Nanobody variants against a YlbF family regulator

The target, a YlbF family regulator from Erysipelotrichales: MYKEIDELIEAICVDEIFQQYLQSEKKLHDEKIVLLLSRHQMLQEDYLRVKQYQNYMTSDDLKEQLKEVKKELFEHPQIQSYYQSYYALNDLLEKVTEIIFQGISDELSFHQLTL

The starting nanobody: QVQLVESGGGLVQAGGSLRLSCAASGSLRGLMSLGWYRQAPGKQRELVAAITSEGKPSYGDFVKGRFTISRGNAKNTVYLQMNSLSVEDTAVYYCAALLPEFPFDFRFYWGQGTQVTVSS

Modelled complex:
């Protein structure tokens, strides 16, 4: 059992979808990308705090800065590549899990005189 | 889940030096950066220094070569060496970790902060 699980893990880890995810995730650790993500998170925290406690002039300025940072994130090729590769990897893993559960469920239904 | 513990703050005379340390622990999978932000009374938090998981540092513009961030060896620990301190550096200094938060977000985790006070 554990040898076959190790073989499955190895097959997933050499798959192009998994490798693309690793390359995309590694690129997110770039200094400029980390600063952009950091600025987005700081602005989001500041905007929510100010909106809750209500200076409209400050809130509108923070909303505009947040909008500009979100646009920059959305248009960043490496950030978008990360999201696309994450979704592809998630889809792969969901399909593997579904195949396993469906296969086990089919065997249970075949032998099912006690369910 | 993520714990950040700062140390090294205190009172120092202008022109002096301090060294801050931060140890990160807990669920650090995907850690993107570890570093320092500061907040003076009545001001927003601003970047002091951060270092990426690959070891590349970034500094706030006001640092101008006076501060140096470095990583501990096999630990999730960062150090901030602060030299040529001035009264304008007086603030609470927070350790901050940036991590992914699935599915699409990233999140800061913050330490409790350590006070740095520079007297003239």
């Amino acid at each position: 059992m554990y040898k076959e699980i190790d073989e499955l893990i190895e097959a997933i880890c050499v798959d192009e979808i998994f490798q693309q995810y690793l390359q995309s995730e590694k690129k997110l650790h770039d200094e400029k990308i980390v600063l952009l993500l950091s600025r987005h998170q700081m602005l989001q925290e500041d905007y929510l705090r100010v909106k809750q406690y209500q200076n409209y002039m400050t809130s509108d300025d923070l909303k505009e800065q947040l909008k500009e940072v979100k646009k920059e994130l959305f248009e960043h090729p490496q950030i978008q590549s990360y999201y696309q590769s994450y979704y592809a990897l998630n889809d792969l893993l969901e399909k593997v899990t579904e195949i396993i559960f469906q296969g086990i469920s089919d065997e249970l239904s075949f032998h099912q005189l006690t369910l | 889940q993520v714990q950040l513990v700062e140390s090294g703050g205190g009172l120092v005379q202008a022109g002096g030096s301090l060294r801050l340390s931060c140890a990160a622990s807990g669920s650090l999978r995907g850690l993107m950066s570890l570093g320092w932000y500061r907040q003076a009374p009545g001001k927003q938090r601003e970047l002091v220094a951060a270092i990426t998981s690959e070891g590349k540092p970034s500094y706030g513009d006001f640092v101008k070569g006076r501060f140096t961030i470095s990583r501990g060896n096999a630990k999730n620990t960062v150090y901030l060496q602060m030299n040529s301190l001035s009264v304008e550096d007086t603030a609470v200094y927070y350790c901050a970790a940036l991590l992914p938060e699935f599915p699409f977000d990233f999140r800061f985790y913050w330490g409790q902060g350590t006070q740095v006070t520079v007297s003239s």

The site lay on target helices, where hydrophobic Leu28, Val34, Leu37 and Met42 sat among polar residues, near Tyr83, Tyr86 and Tyr87. The binder met it with its framework and all three variable loops, CDR1 to CDR3. Numbering here is sequential along each chain, without an antibody scheme.

Every structure and effect came from computational prediction, and nothing was measured. Each round edited the best binder so far, called the parent, and was judged against it.

1. Serine 58 to glycine weakened predicted binding. This CDR2 serine had rested against target Leu35, and the variant could not be placed reliably. Losing that contact, or loosening the backbone, may have been the cause.

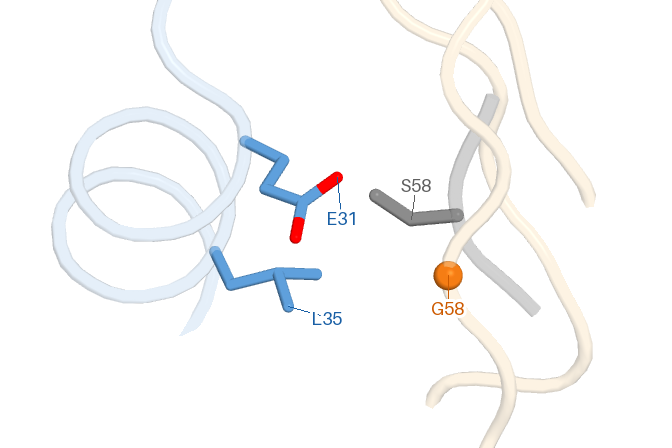
Serine 58 to glycine, with the old side chain gray, the new residue orange, and target Glu31 and Leu35 blue. The close-ups each come from a single predicted structure, whose polar contacts are dashed; only those that persist from model to model count as bonds in the text.

2. With serine 33 to isoleucine, predicted binding went down. The CDR1 serine had only grazed target Val34. No dependable pose emerged, so crowding by the branched side chain remained a guess.

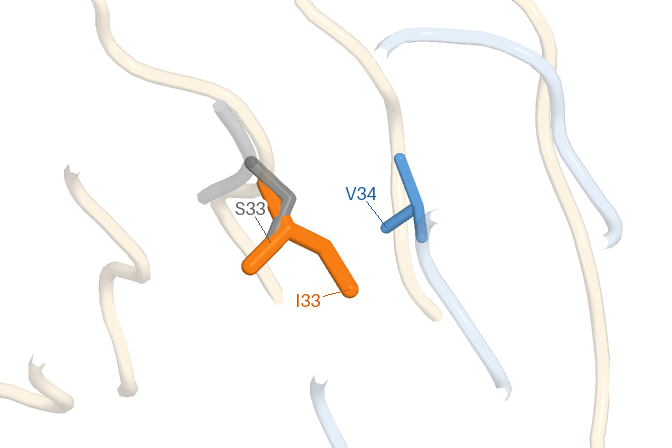
Serine 33 to isoleucine, beside target Val34.

3. Proline 100 to arginine gave a better predicted binder, which became the parent. The CDR3 proline had no steady partner, whereas arginine formed a salt bridge with target Glu25, hydrogen-bonded to Tyr21 and lay against Tyr82. A longer polar side chain apparently suited this patch, although contacts shifted elsewhere too.

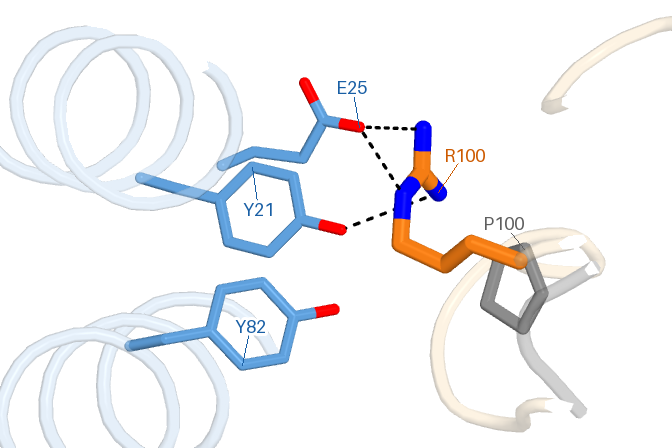
Proline 100 to arginine, with target Tyr21, Glu25 and Tyr82.

4. Phenylalanine 106 to tyrosine left an about equally good binder in the prediction, so the parent stayed. The CDR3 ring kept target Leu37, exchanged Leu28 for Gln41 and hydrogen-bonded to His40. Binder Arg100 meanwhile lost target Tyr21 and Tyr82, perhaps offsetting the gains.

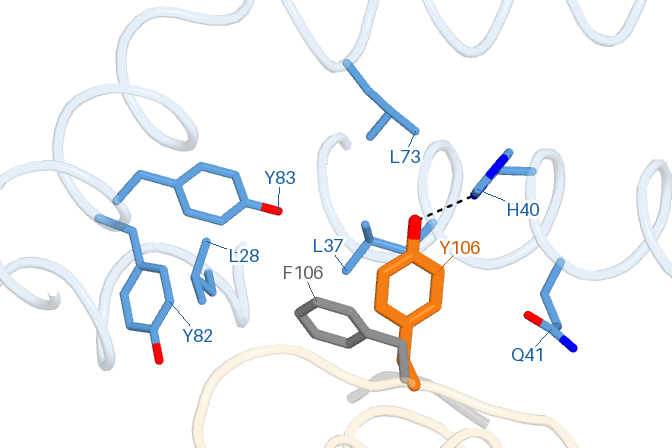
Phenylalanine 106 to tyrosine, among target residues including Leu28, Leu37, His40 and Gln41.

5. The arginine 100 to glutamine variant was predicted to associate more readily than the parent, and replaced it. Glutamine gave up target Glu25 and Tyr21 but hydrogen-bonded to Tyr82. Binder Met32 regained target Val34 and Leu37, and binder Phe104 reached target Tyr82, so better surrounding packing may have outweighed the lost salt bridge.

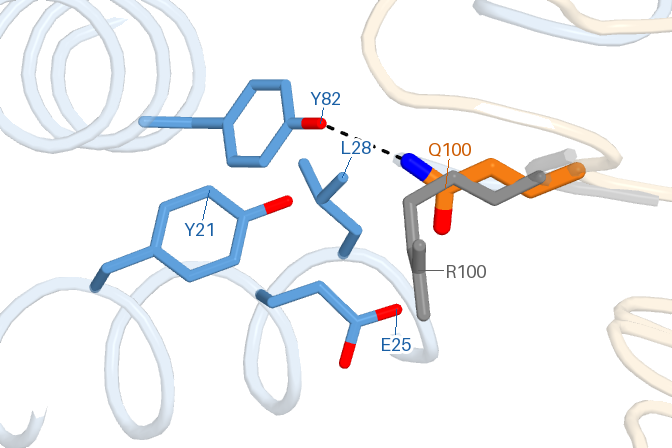
Arginine 100 to glutamine, with target Tyr21, Glu25, Leu28 and Tyr82.

6. The phenylalanine 106 to asparagine variant was expected to bind far less strongly. Phenylalanine had pressed against target Leu37 while its backbone hydrogen-bonded to Gln41; asparagine scarcely reached either. A small polar amide seemed a poor substitute for a ring beside leucine.

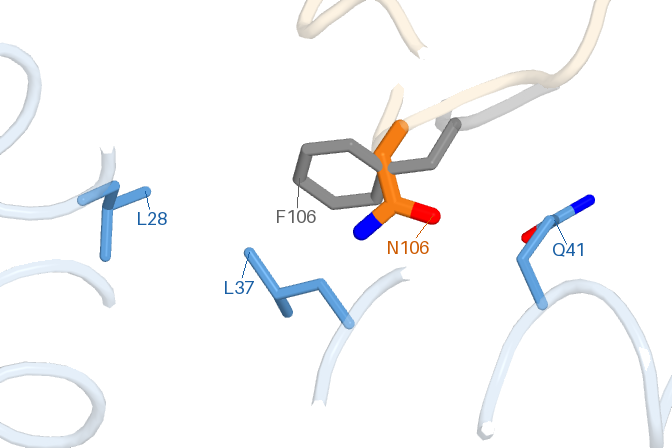
Phenylalanine 106 to asparagine, with target Leu28, Leu37 and Gln41.

7. Phenylalanine 108 to tyrosine greatly weakened modelled binding. This CDR3 ring had covered target Ser38, Gln41 and Met42. Tyrosine added a hydrogen bond to Ser38 but lost Met42, while binder Leu98 came away from target Ser38 and Gln41. Accommodating the hydroxyl probably cost more packing than the bond repaid.

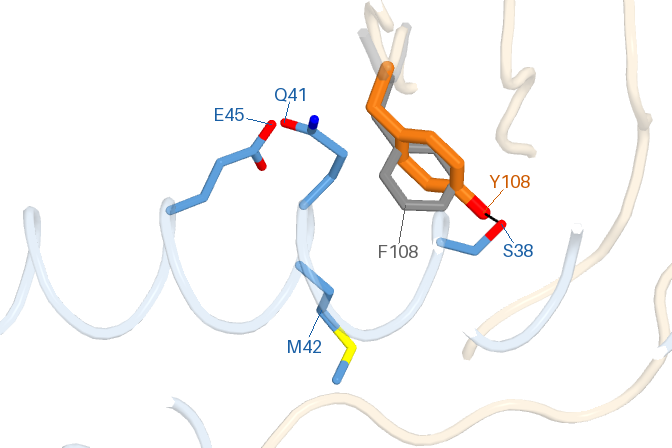
Phenylalanine 108 to tyrosine, with target Ser38, Gln41, Met42 and Glu45.

8. With leucine 31 to histidine, computed binding fell sharply. The CDR1 leucine had merely brushed target His29, and histidine brushed Glu25. Binder Met32 lost target Leu37 and binder Glu54 lost target His29, suggesting that leucine had helped position the loops.

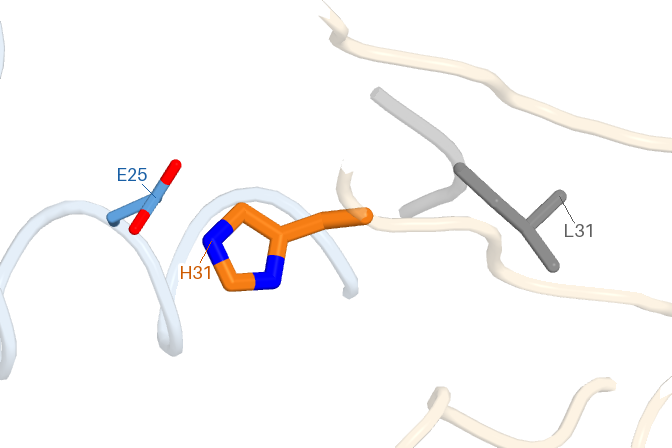
Leucine 31 to histidine near target Glu25, with the old binder laid onto the new pose.

9. Serine 53 to threonine brought no real change in predicted binding and was not kept. Both CDR2 side chains carried a hydroxyl, and both residues hydrogen-bonded to target His29. The extra methyl seemed tolerated, despite some packing lost elsewhere.

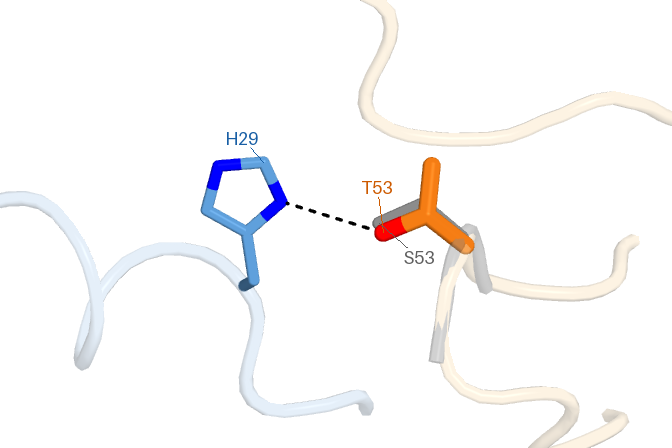
Serine 53 to threonine, beside target His29.

10. Glutamine 100 to lysine left a comparably good modelled binder, and glutamine stayed. Lysine traded the hydrogen bond to target Tyr82 for a salt bridge with Glu25, while the backbone of binder Pro103 picked up Tyr82. The exchange looked roughly even.

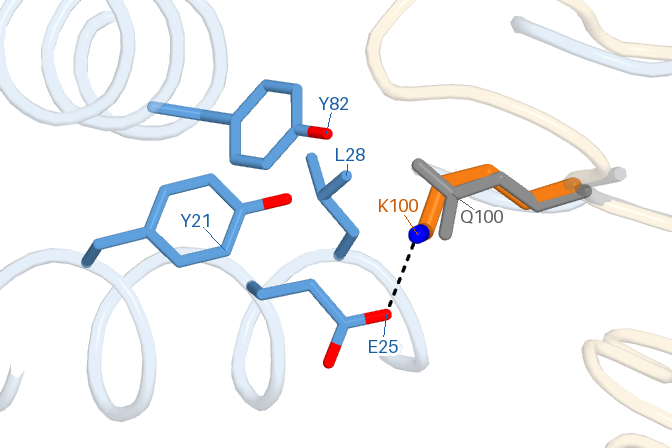
Glutamine 100 to lysine, with target Tyr21, Glu25, Leu28 and Tyr82.

11. The glutamate 54 to leucine variant was predicted to associate about as readily as the parent, which stayed. Either CDR2 side chain leaned on target His29, so that contact apparently needed no negative charge.

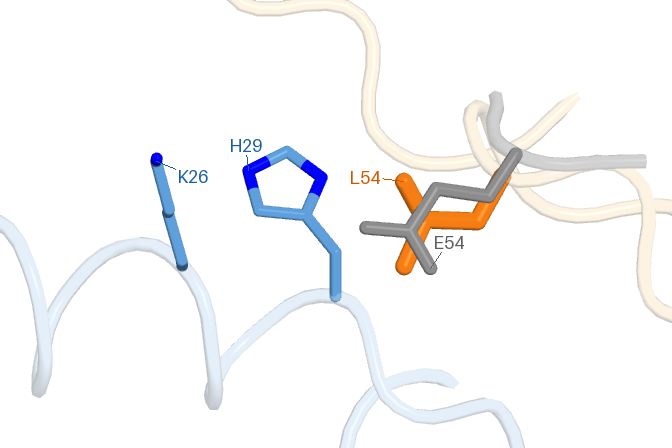
Glutamate 54 to leucine, with target Lys26 and His29.

12. The phenylalanine 106 to tyrosine variant, now made from the Gln100 parent, was expected to bind about as strongly and was set aside. Packing against target Leu37 and the backbone hydrogen bond to Gln41 both survived, and the hydroxyl found no steady partner.

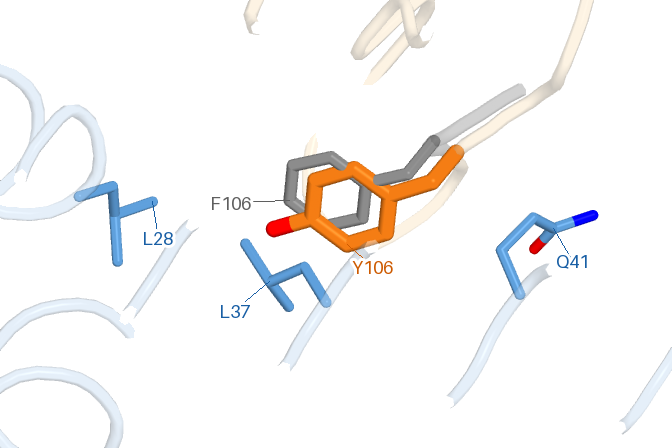
Phenylalanine 106 to tyrosine, with target Leu28, Leu37 and Gln41.

13. Serine 53 to asparagine had essentially no effect on predicted binding, and serine stayed. The hydrogen bond to target His29 vanished, as did binder Glu54's contact with that histidine, suggesting that neither contributed much.

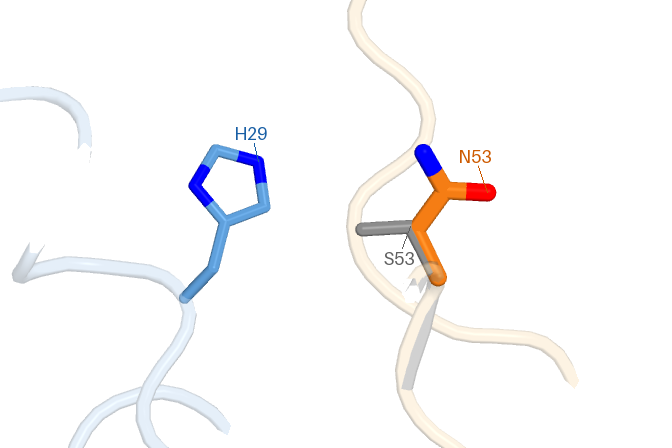
Serine 53 to asparagine, beside target His29.

14. With methionine 32 to tyrosine, modelled binding went down. The CDR1 tyrosine retained target Leu28, His29, Val34 and Leu37 and hydrogen-bonded to the Leu28 backbone. However, binder Thr52 and Lys56 lost their packing against target Glu31, and binder Ser53 its bond to target His29. The rigid ring may have displaced CDR2.

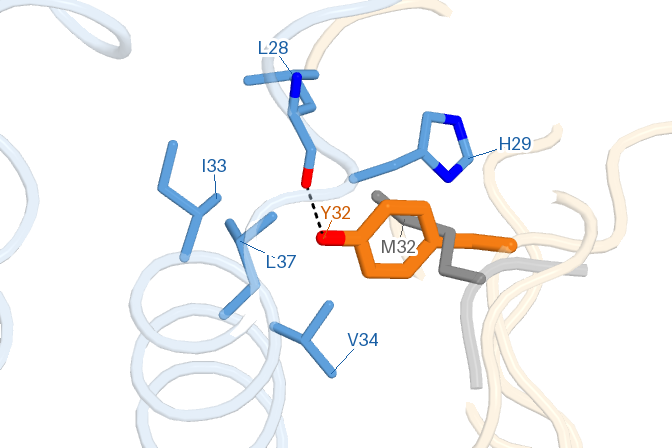
Methionine 32 to tyrosine, with target Leu28, His29, Ile33, Val34 and Leu37.

15. Serine 33 to arginine, together with arginine 107 to tyrosine, gave a far worse predicted binder. Ser33 had skimmed target Val34 and Ser38, and Arg107 in CDR3 had skimmed target Gln41. With no trustworthy pose, contacts could not explain the drop, and neither edit could be singled out.

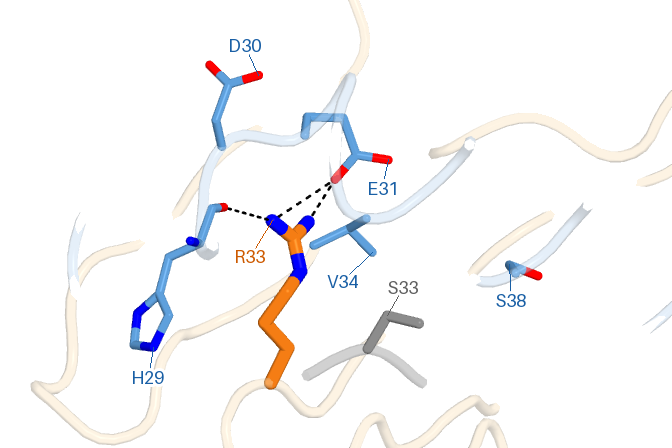
Serine 33 to arginine, with target His29, Asp30, Glu31, Val34 and Ser38.

16. Phenylalanine 106 to tryptophan left a binder of similar predicted strength, and phenylalanine stayed. The larger ring kept target Leu37 and the backbone bond to Gln41, adding packing against Gln41 and Tyr82. Each aromatic residue tried here seemed sufficient, with no reward for extra size.

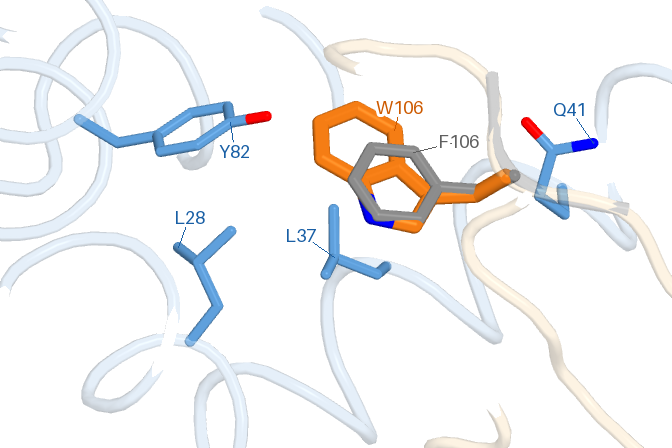
Phenylalanine 106 to tryptophan, with target Leu28, Leu37, Gln41 and Tyr82.

17. The variant combining leucine 98 to phenylalanine with proline 103 to alanine was predicted to associate more readily, and became the parent. In CDR3, Phe98 extended leucine's coverage of target Ser38 and Gln41 to hydrophobic Val34 and Leu37. Ala103 kept proline's contact with target Tyr86 and added a backbone hydrogen bond to Tyr82. Either edit, or both, could have supplied the gain.

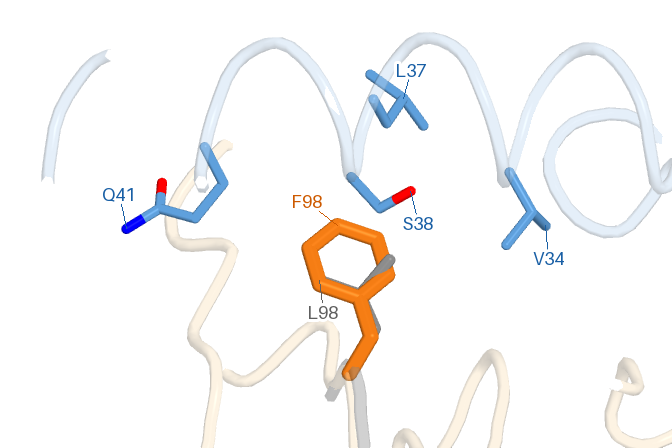
Leucine 98 to phenylalanine, with target Val34, Leu37, Ser38 and Gln41.

18. The variant pairing leucine 31 to lysine with serine 53 to glycine was expected to bind much less strongly. Both original residues had only grazed target His29, and the variant had no reliable pose. Disturbed loop structure was plausible, as with histidine at position 31, but the two edits were not separated.

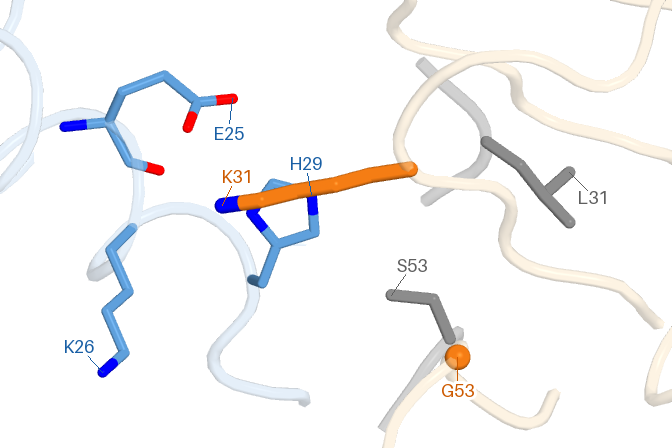
Leucine 31 to lysine and serine 53 to glycine, laid onto the earlier design's pose near target Glu25, Lys26 and His29.

19. Glutamine 100 to arginine had no appreciable effect on computed binding, so glutamine stayed. Arginine kept a hydrogen bond to target Tyr82 and added a salt bridge with Glu25. Once again that charge pair offered no advantage over glutamine, perhaps because pairing charges required shedding water.

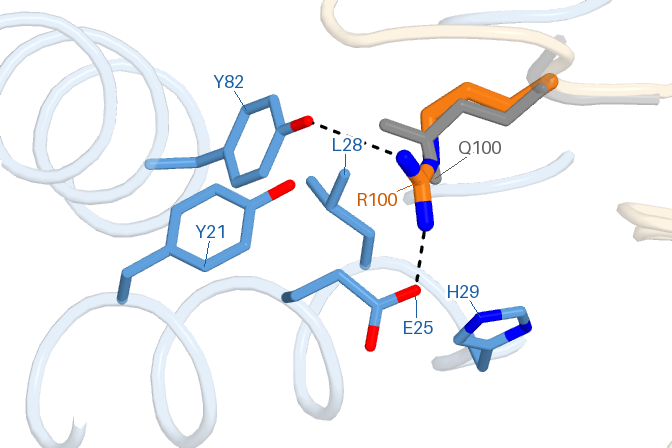
Glutamine 100 to arginine, with target Tyr21, Glu25, Leu28, His29 and Tyr82.

The best design came from round 17 and carried leucine 98 to phenylalanine, proline 100 to glutamine and proline 103 to alanine. Its predicted binding was far better than the start's, with moderate confidence in the modelled interface.

Its sequence: QVQLVESGGGLVQAGGSLRLSCAASGSLRGLMSLGWYRQAPGKQRELVAAITSEGKPSYGDFVKGRFTISRGNAKNTVYLQMNSLSVEDTAVYYCAAFLQEFAFDFRFYWGQGTQVTVSS

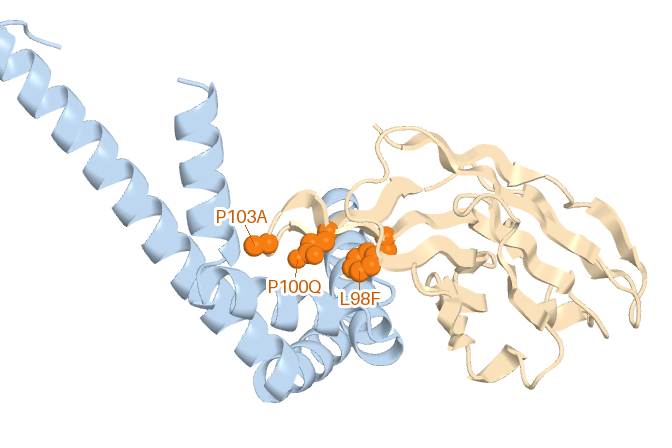
The final complex, with the target pale blue, the binder pale orange and side chains differing from the start as orange spheres.

For this target, the predictions favored an aromatic CDR3 spread across the helices. Binder Phe98 covered target Val34, Leu37, Ser38 and Gln41, binder Phe104 met the target's tyrosine cluster, and binder Phe108 lay against target Met42, as did framework Tyr37 and Arg45. Binder position 106 accepted phenylalanine, tyrosine or tryptophan. Position 100 favored a long polar residue, with no need for charge, and alanine served at 103 alongside Phe98.

In the other binder loops, the predictions favored keeping hydrophobic Leu31, flexible Met32, and small Ser33 and Ser58, while positions 53 and 54 tolerated the single edits tried. They argued against a small polar residue at 106, a hydroxyl on the ring at 108 and bulk at 33. An added hydrogen bond did not rescue edits that disturbed neighbouring packing, and residues that hardly met the target were not necessarily free to change.